# Mutating a minibinder against a ModE family regulator

The starting design was a 65-residue minibinder with four strands and a helix, set against a ModE family transcriptional regulator from Faecalibacterium. All structures and outcomes here come from computation rather than measurement.

Target sequence: MKIQEKSKGSVSVLMTQERPGSTARGPQHVMMKLQIYNTSPHFGKGIVSIMMLVRQGSSLRAACAQMGLSYSKAWRLLKSAEADLGIPLLDTQKGGTKRAGSTLTPQGEELLDRYLAFEKEAREAVFAAFEKHFKADDAFQK

Starting design: GNNLVAEAKIGGYSFKMYYDKKTDTALVIFRYKDKTLPSILDAKSKYFKKEVKQAFKEFLEMISQ

Modelled complex:
């Protein structure tokens, strides 16, 4: 079954029928934000999203446009993450057929793959723990 | 990118979904006016539709603050 067909139907219904609020009481949802870092947290969802778009063929400028980020801000975030981790993420060289920030480095590819696998595992664990501690009984469901 | 697998626009809101085959990950981007929120989701989850709906609720909370 194609992801495209499921995603379109589900999102269209959500976007046309979504109402703020809930009739249930107590903790209903959990939100998780992850960053990995050496000394200063920079590498997380924002940079990861840019890297995913670049890996799929977007230029850095196009990826920034999709993300609603200015090119200069995205560049500073990327450089800060590279400096903190000691890992080059995007190809910053010019010339030939390459453009600065248009491809991931081999190290960036590996880091992205590991982060996405880590995030999936962490998300599953966080949701399971939330269900166990807040939804398994009705202590806070009123 | 050429891995855009879903897209919708309703009442000024827009949605785009990109699929990363290497990791089976969906990058879902919600937009309203100048506000954008990416969400990274497991495309193989049997709860994928529920997670997309939850990501949209998160976006609505973000833009209401």
């Amino acid at each position: 079954m194609k992801i495209q067909e499921k995603s379109k139907g589900s999102v269209s219904v959500l976007m046309t029928q979504e109402r703020p609020g809930s009739t249930a009481r107590g903790p209903q949802h959990v939100m998780m934000k992850l960053q990995i870092y050496n000394t200063s947290p920079h590498f997380g969802k924002g940079i990861v999203s840019i890297m995913m778009l670049v890996r799929q063929g977007s230029s850095l400028r196009a990826a920034c446009a999709q993300m609603g980020l200015s090119y200069s801000k995205a560049w500073r975030l990327l450089k800060s993450a590279e400096a903190d981790l000691g890992i080059p993420l995007l190809d910053t060289q010019k010339g030939g057929t390459k453009r600065a920030g248009s491809t991931l480095t081999p190290q960036g590819e590996e880091l992205l793959d590991r982060y996405l696998a880590f995030e999936k595992e962490a998300r599953e664990a966080v949701f399971a723990a939330f269900e166990k501690h807040f939804k398994a009984d009705d202590a806070f469901q009123k | 990118g050429n891995n855009l697998v879903a897209e919708a626009k309703i009442g000024g809101y827009s949605f785009k979904m990109y699929y990363d085959k290497k990791t089976d990950t969906a990058l879902v981007i919600f937009r309203y006016k100048d506000k954008t929120l990416p969400s990274i989701l497991d495309a193989k989850s049997k709860y994928f539709k529920k997670e997309v709906k939850q990501a949209f609720k998160e976006f609505l909370e973000m833009i209401s603050q």

The binder's Y18, T25, L27, P38 and I40 covered a largely nonpolar target surface including V48, M52, L53, M67 and L116. Binder D20, K22 and D42 formed salt bridges nearby, while its helix lay by target L14, M15, E18 and H29. Each step mutated the best design so far.

Step 1. I'd call Y47->R/F56->Y a predicted winner for binding, and it was carried forward. In the binder's helix, Y47 had made no lasting contact, whereas arginine paired with target E124 and leaned on F127. Y56 gave up phenylalanine's contact with target E18 but reached L14 and hydrogen-bonded to the M15 backbone. Binder E51 also gained a salt bridge to target R123. Either new polar group could have helped.

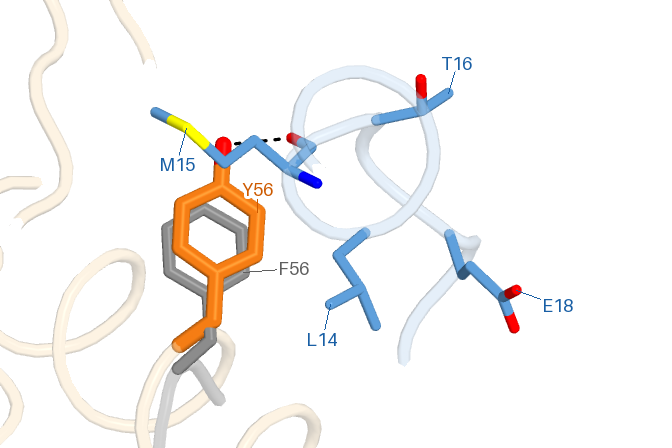
F56->Y near target L14, M15, T16 and E18, with the old side chain gray, the new one orange and target residues blue. The close-ups each come from a single predicted structure, whose polar contacts are dashed; the text follows the consensus of the predictions, so the two can differ.

Step 2. Grafting Y13->M/I40->Q/K44->L/L60->I onto the best design so far greatly loosened its predicted grip, leaving no reliable placement. Binder Y13 had only grazed target M15, and K44 and L60 had no stable contacts. I40, on the fourth strand, had nestled against target K45 and V48, making polar glutamine a plausible but unproven culprit.

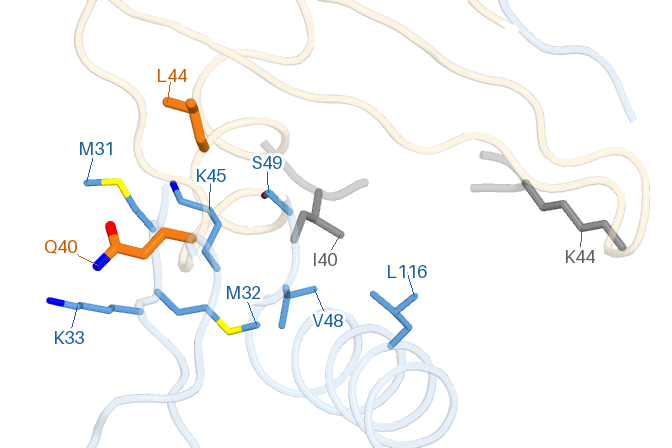
I40->Q/K44->L, overlaid on the earlier pose, near target M31, M32, K33, K45, V48, S49 and L116.

Step 3. Versus the best design so far, A8->F/E51->V was probably the weaker binder. On the first strand, phenylalanine pressed against target V11 and S12, which alanine had only skimmed, and new contacts appeared with target Q4, S7 and S10. Valine, however, lost the helix's salt bridge to target R123, which may have outweighed those gains.

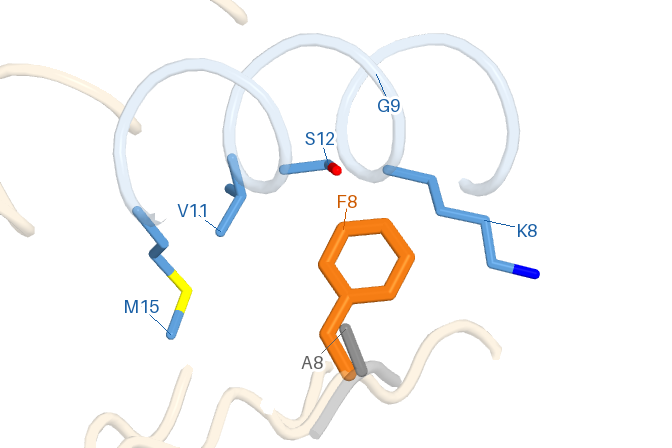
A8->F near target K8, G9, V11, S12 and M15.

Step 4. I'd call K22->Y/I40->Y a heavy loser for predicted binding. Binder Y22 still touched target R55 but could not replace the loop lysine's salt bridges to E109 and D113. Y40 kept target K45 and V48 and reached Y115, L116 and E119, yet the binder's T25, R47 and E51 lost their respective contacts with target L116, F127 and R123. The larger ring may have displaced its neighbors.

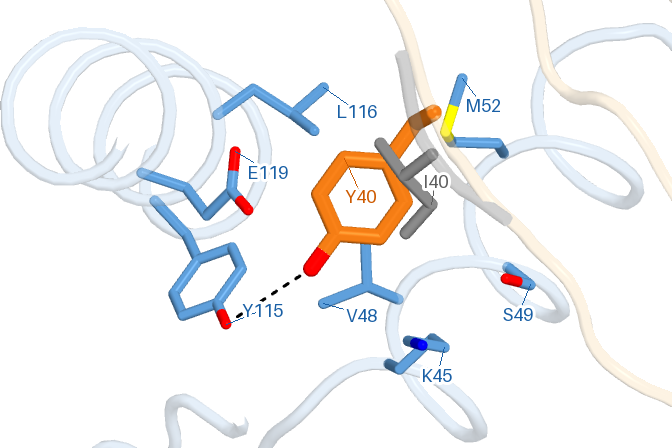
I40->Y near target K45, V48, S49, M52, Y115, L116 and E119.

Step 5. Grafting K22->P/L27->S/E51->R/E58->A onto the best design so far sharply weakened its modelled grip, and its position became uncertain. Binder L27, on the third strand, had covered target S49, M52 and L53, a job serine seems too small and polar for. The other mutations removed the charge facing target E109 and D113, reversed the charge facing R123, and shortened a side chain touching M31.

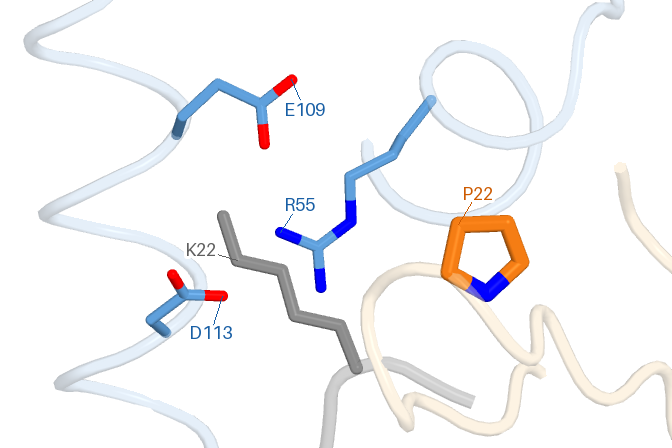
K22->P, overlaid on the earlier pose, near target R55, E109 and D113.

Step 6. Versus the best design so far, N2->D/F15->W/T23->F/K44->M was predicted to be a far weaker binder, with no dependable docking. Binder F15 had rested on target V11 and M15, and loop residue T23 on D113 and L116. Larger rings might have crowded either site, while N2 and K44 had offered little contact to lose.

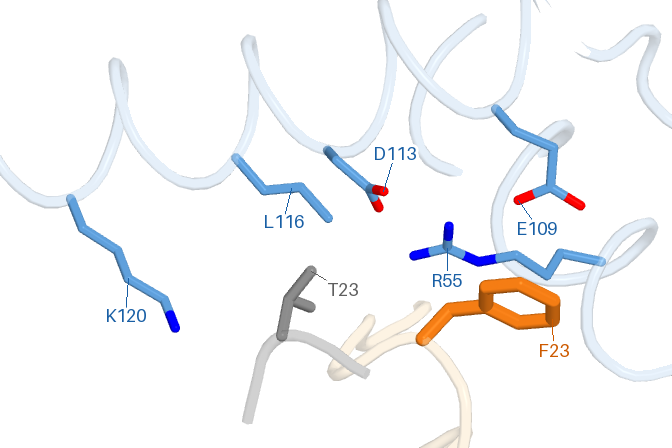
T23->F, overlaid on the earlier pose, near target R55, E109, D113, L116 and K120.

Step 7. I'd call V5->A/T23->I/L27->K/L37->Y a clear loser by a wide predicted margin, and no credible arrangement emerged. Binder V5 and L37 had been marginal contacts. Lysine at 27 would bring a charge against nonpolar target M52 and L53, and isoleucine at 23 would put extra hydrocarbon beside D113. Either could have been costly.

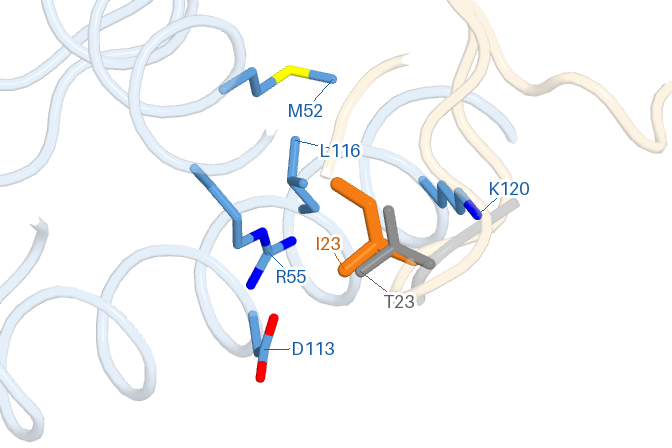
T23->I, overlaid on the earlier pose, near target M52, R55, D113, L116 and K120.

Step 8. Grafting D42->Y onto the best design so far loosened its predicted grip. This fourth-strand aspartate had paired with target K120, despite sitting near the like-charged E124. Tyrosine reached target E119 and R123 and hydrogen-bonded to E119 and the L116 and K120 backbones. But the salt bridge vanished, and binder T23 and T25 slipped off target D113 and L116, respectively. The new contacts apparently did not repay those losses.

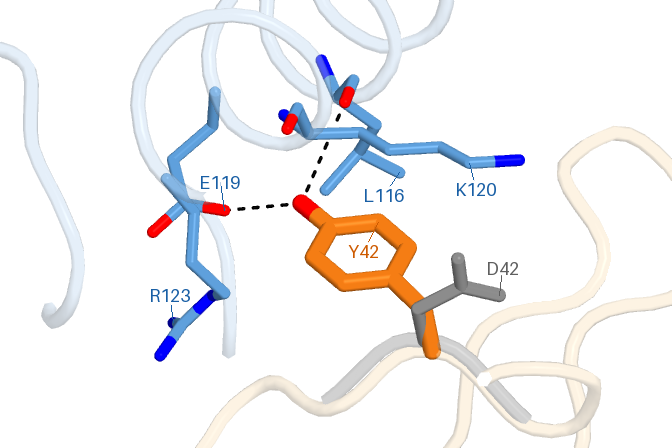
D42->Y near target L116, E119, K120 and R123.

Step 9. Versus the best design so far, P38->T/F48->L was probably an equally good binder, and it was not kept. On the fourth strand, threonine retained the backbone hydrogen bond to target K45 but lost proline's snug contact with K45 and M67. Helix residue L48, unlike F48, touched target I3, as did binder M17. Gains and losses may have cancelled.

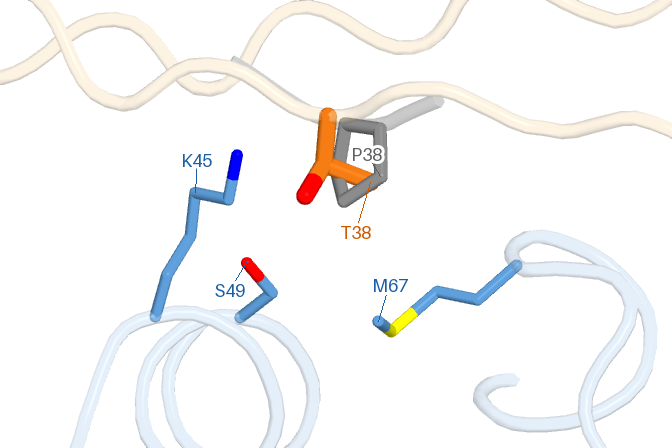
P38->T near target K45, S49 and M67.

Step 10. I'd call G1->N/I10->K/K22->R/R31->K a winner for predicted binding, and all four mutations were carried forward. Binder N1 brushed target Q56 and S58, while K10 lost isoleucine's contact with S12. R22 kept the salt bridge to target D113 but not E109, and K31 preserved a hydrogen bond to the A65 backbone. These contacts did not explain the gain.

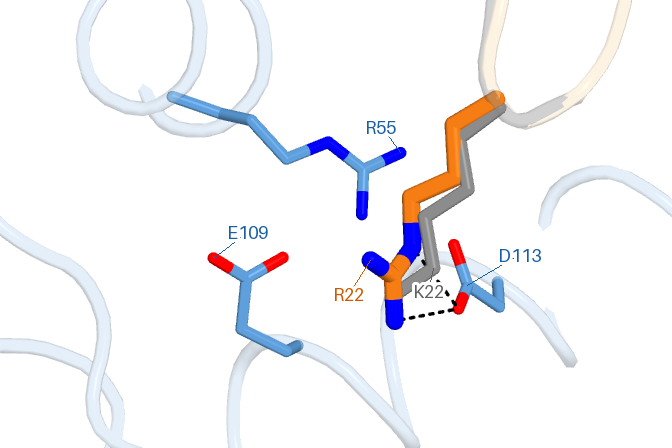
K22->R near target R55, E109 and D113.

Step 11. Grafting R22->A/K31->F/E51->D/V52->N onto the best design so far badly eroded its expected grip, and the complex could not be modelled with confidence. Alanine could not pair with target D113, nor could phenylalanine's side chain hydrogen-bond to A65. Aspartate kept the charge at binder position 51 but may have fallen short of target R123 and F127. Binder V52 had lacked a persistent contact.

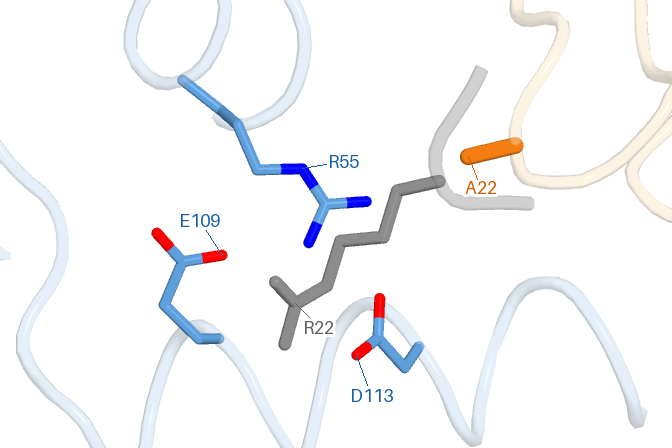
R22->A, overlaid on the earlier pose, near target R55, E109 and D113.

Step 12. Versus the best design so far, Y18->W/L27->T was probably a much weaker binder, with no trustworthy pose. Both original residues, on adjacent strands, had touched target L53, and Y18 had hydrogen-bonded to Q66. Tryptophan lacks that hydroxyl, and threonine is shorter and more polar than leucine, so the pair likely spoiled a shared patch.

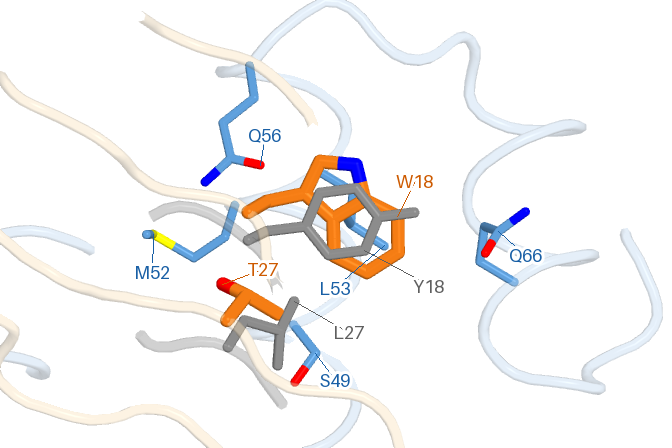
Y18->W/L27->T near target S49, M52, L53, Q56 and Q66.

Step 13. I'd call N3->G a predicted winner, and it became the best design so far. Asparagine in the binder's opening loop had leaned against target Q56, whereas glycine formed a backbone hydrogen bond with it. Removing the side chain plausibly gave the loop the room or flexibility to make that bond.

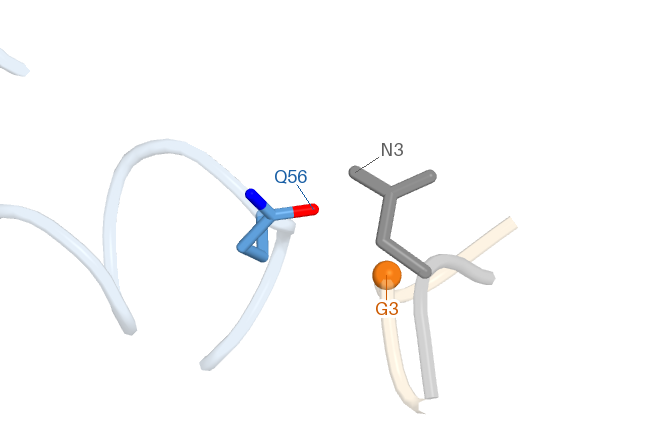
N3->G near target Q56.

Step 14. Grafting T36->V onto the best design so far left its predicted grip about the same, so threonine stayed. These similarly shaped residues both touched target M67 from the fourth strand, suggesting the hydroxyl mattered little. A new salt bridge between binder K57 and target E18 brought no evident benefit.

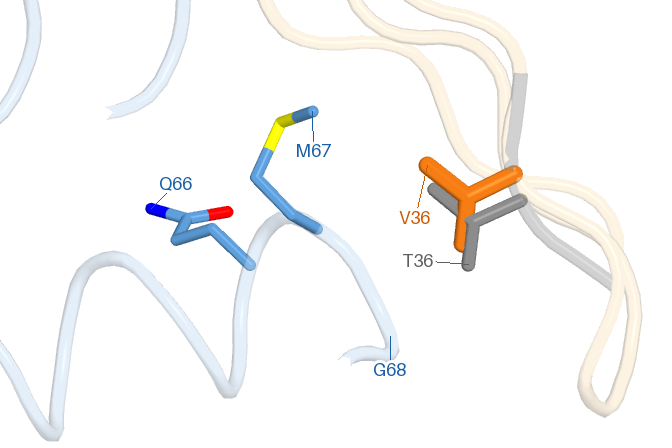
T36->V near target Q66, M67 and G68.

Step 15. Versus the best design so far, Y18->R/L27->I/D42->A/E51->S was expected to bind far more weakly, and its placement was unresolved. Arginine replaced the ring against target L53, and isoleucine altered the branching over M52. The other mutations stripped the acidic groups near target K120 and R123. With so much disturbed, even the conservative isoleucine could not be judged alone.

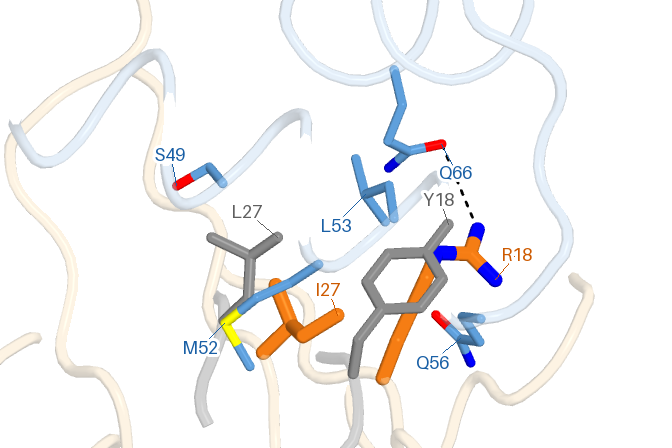
L27->I/Y18->R near target S49, M52, L53, Q56 and Q66.

Step 16. I'd call K53->R neutral for predicted binding, and it was set aside. The helix lysine had lain against target L14, while arginine merely brushed E18. A backbone hydrogen bond between binder V5 and target K6 also disappeared. Neither loss seemed to matter much here.

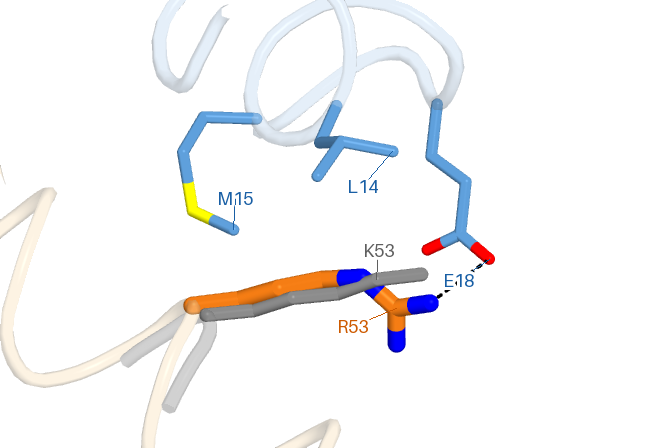
K53->R near target L14, M15 and E18.

Step 17. Grafting E7->L/R47->H/K49->V/Q54->M onto the best design so far loosened its modelled grip. Binder L7 lost light contacts with target S7, K8 and V11, H47 no longer reached F127, and M54 only skimmed H29. Position 49 stayed uninvolved. Although binder Y18 regained its hydrogen bond to target Q66, I29 left that residue and V5 lost its bond to K6. Several small losses may have added up.

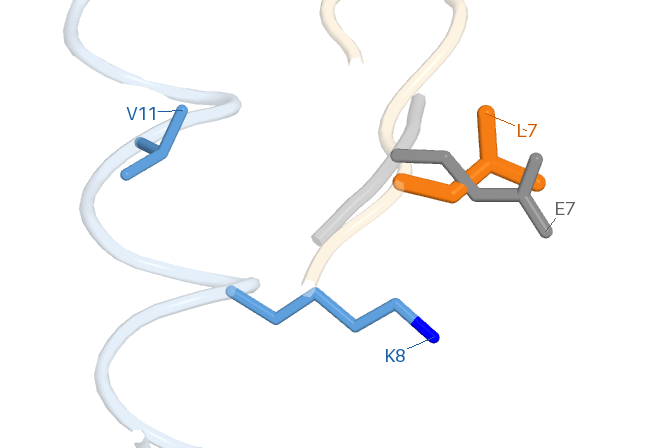
E7->L near target K8 and V11.

Step 18. Versus the best design so far, Q54->L was predicted to bind equally well, and it was not adopted. Both side chains rested against target H29, suggesting that this helix position did not need glutamine's amide.

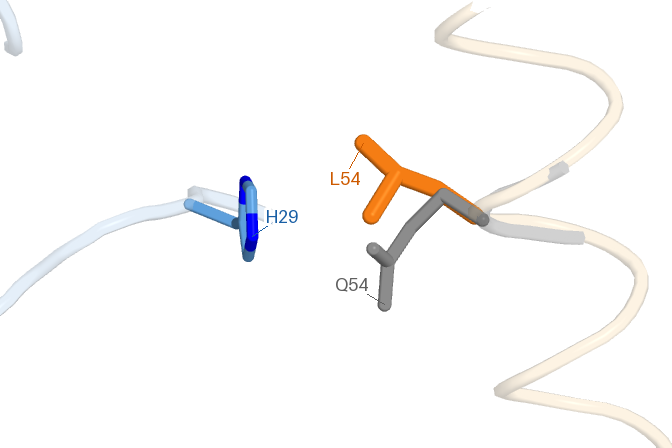
Q54->L near target H29.

The overall best design came from step 13 and carried G1->N/N3->G/I10->K/K22->R/R31->K/Y47->R/F56->Y. It was predicted to bind far better than the start, with a confidently modelled interface.

Final design: NNGLVAEAKKGGYSFKMYYDKRTDTALVIFKYKDKTLPSILDAKSKRFKKEVKQAYKEFLEMISQ

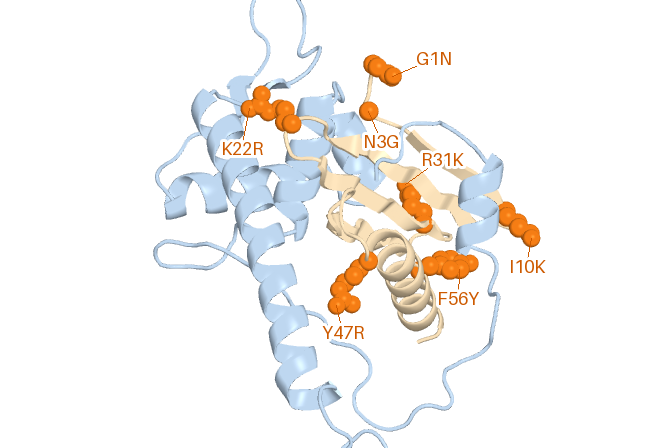
The whole final complex, with the target pale blue, the binder pale orange and side chains that differ from the start as orange spheres.

The predictions favored keeping binder Y18, L27 and I40 over target V48, M52 and L53, with compact T23 and T25 beside L116. Every variant altering position 18, 23, 27 or 40 fared far worse, although each included other mutations. Around this patch, they favored a positive side chain at binder position 22 for target D113, aspartate at 42 near K120, and glutamate at 51 for R123. Favored designs also had a hydrogen-bond donor at 31 for the target A65 backbone, arginine at 47 against F127, and tyrosine at 56 against M15.

Glycine at binder position 3, bonding to target Q56, was the only mutation to improve predicted binding on its own, while positions 36, 53 and 54 tolerated the swaps tried singly. The predictions argued against putting polar residues at 27 or 40, removing the charged partners, and adding aromatic bulk that gained contacts while existing ones were lost.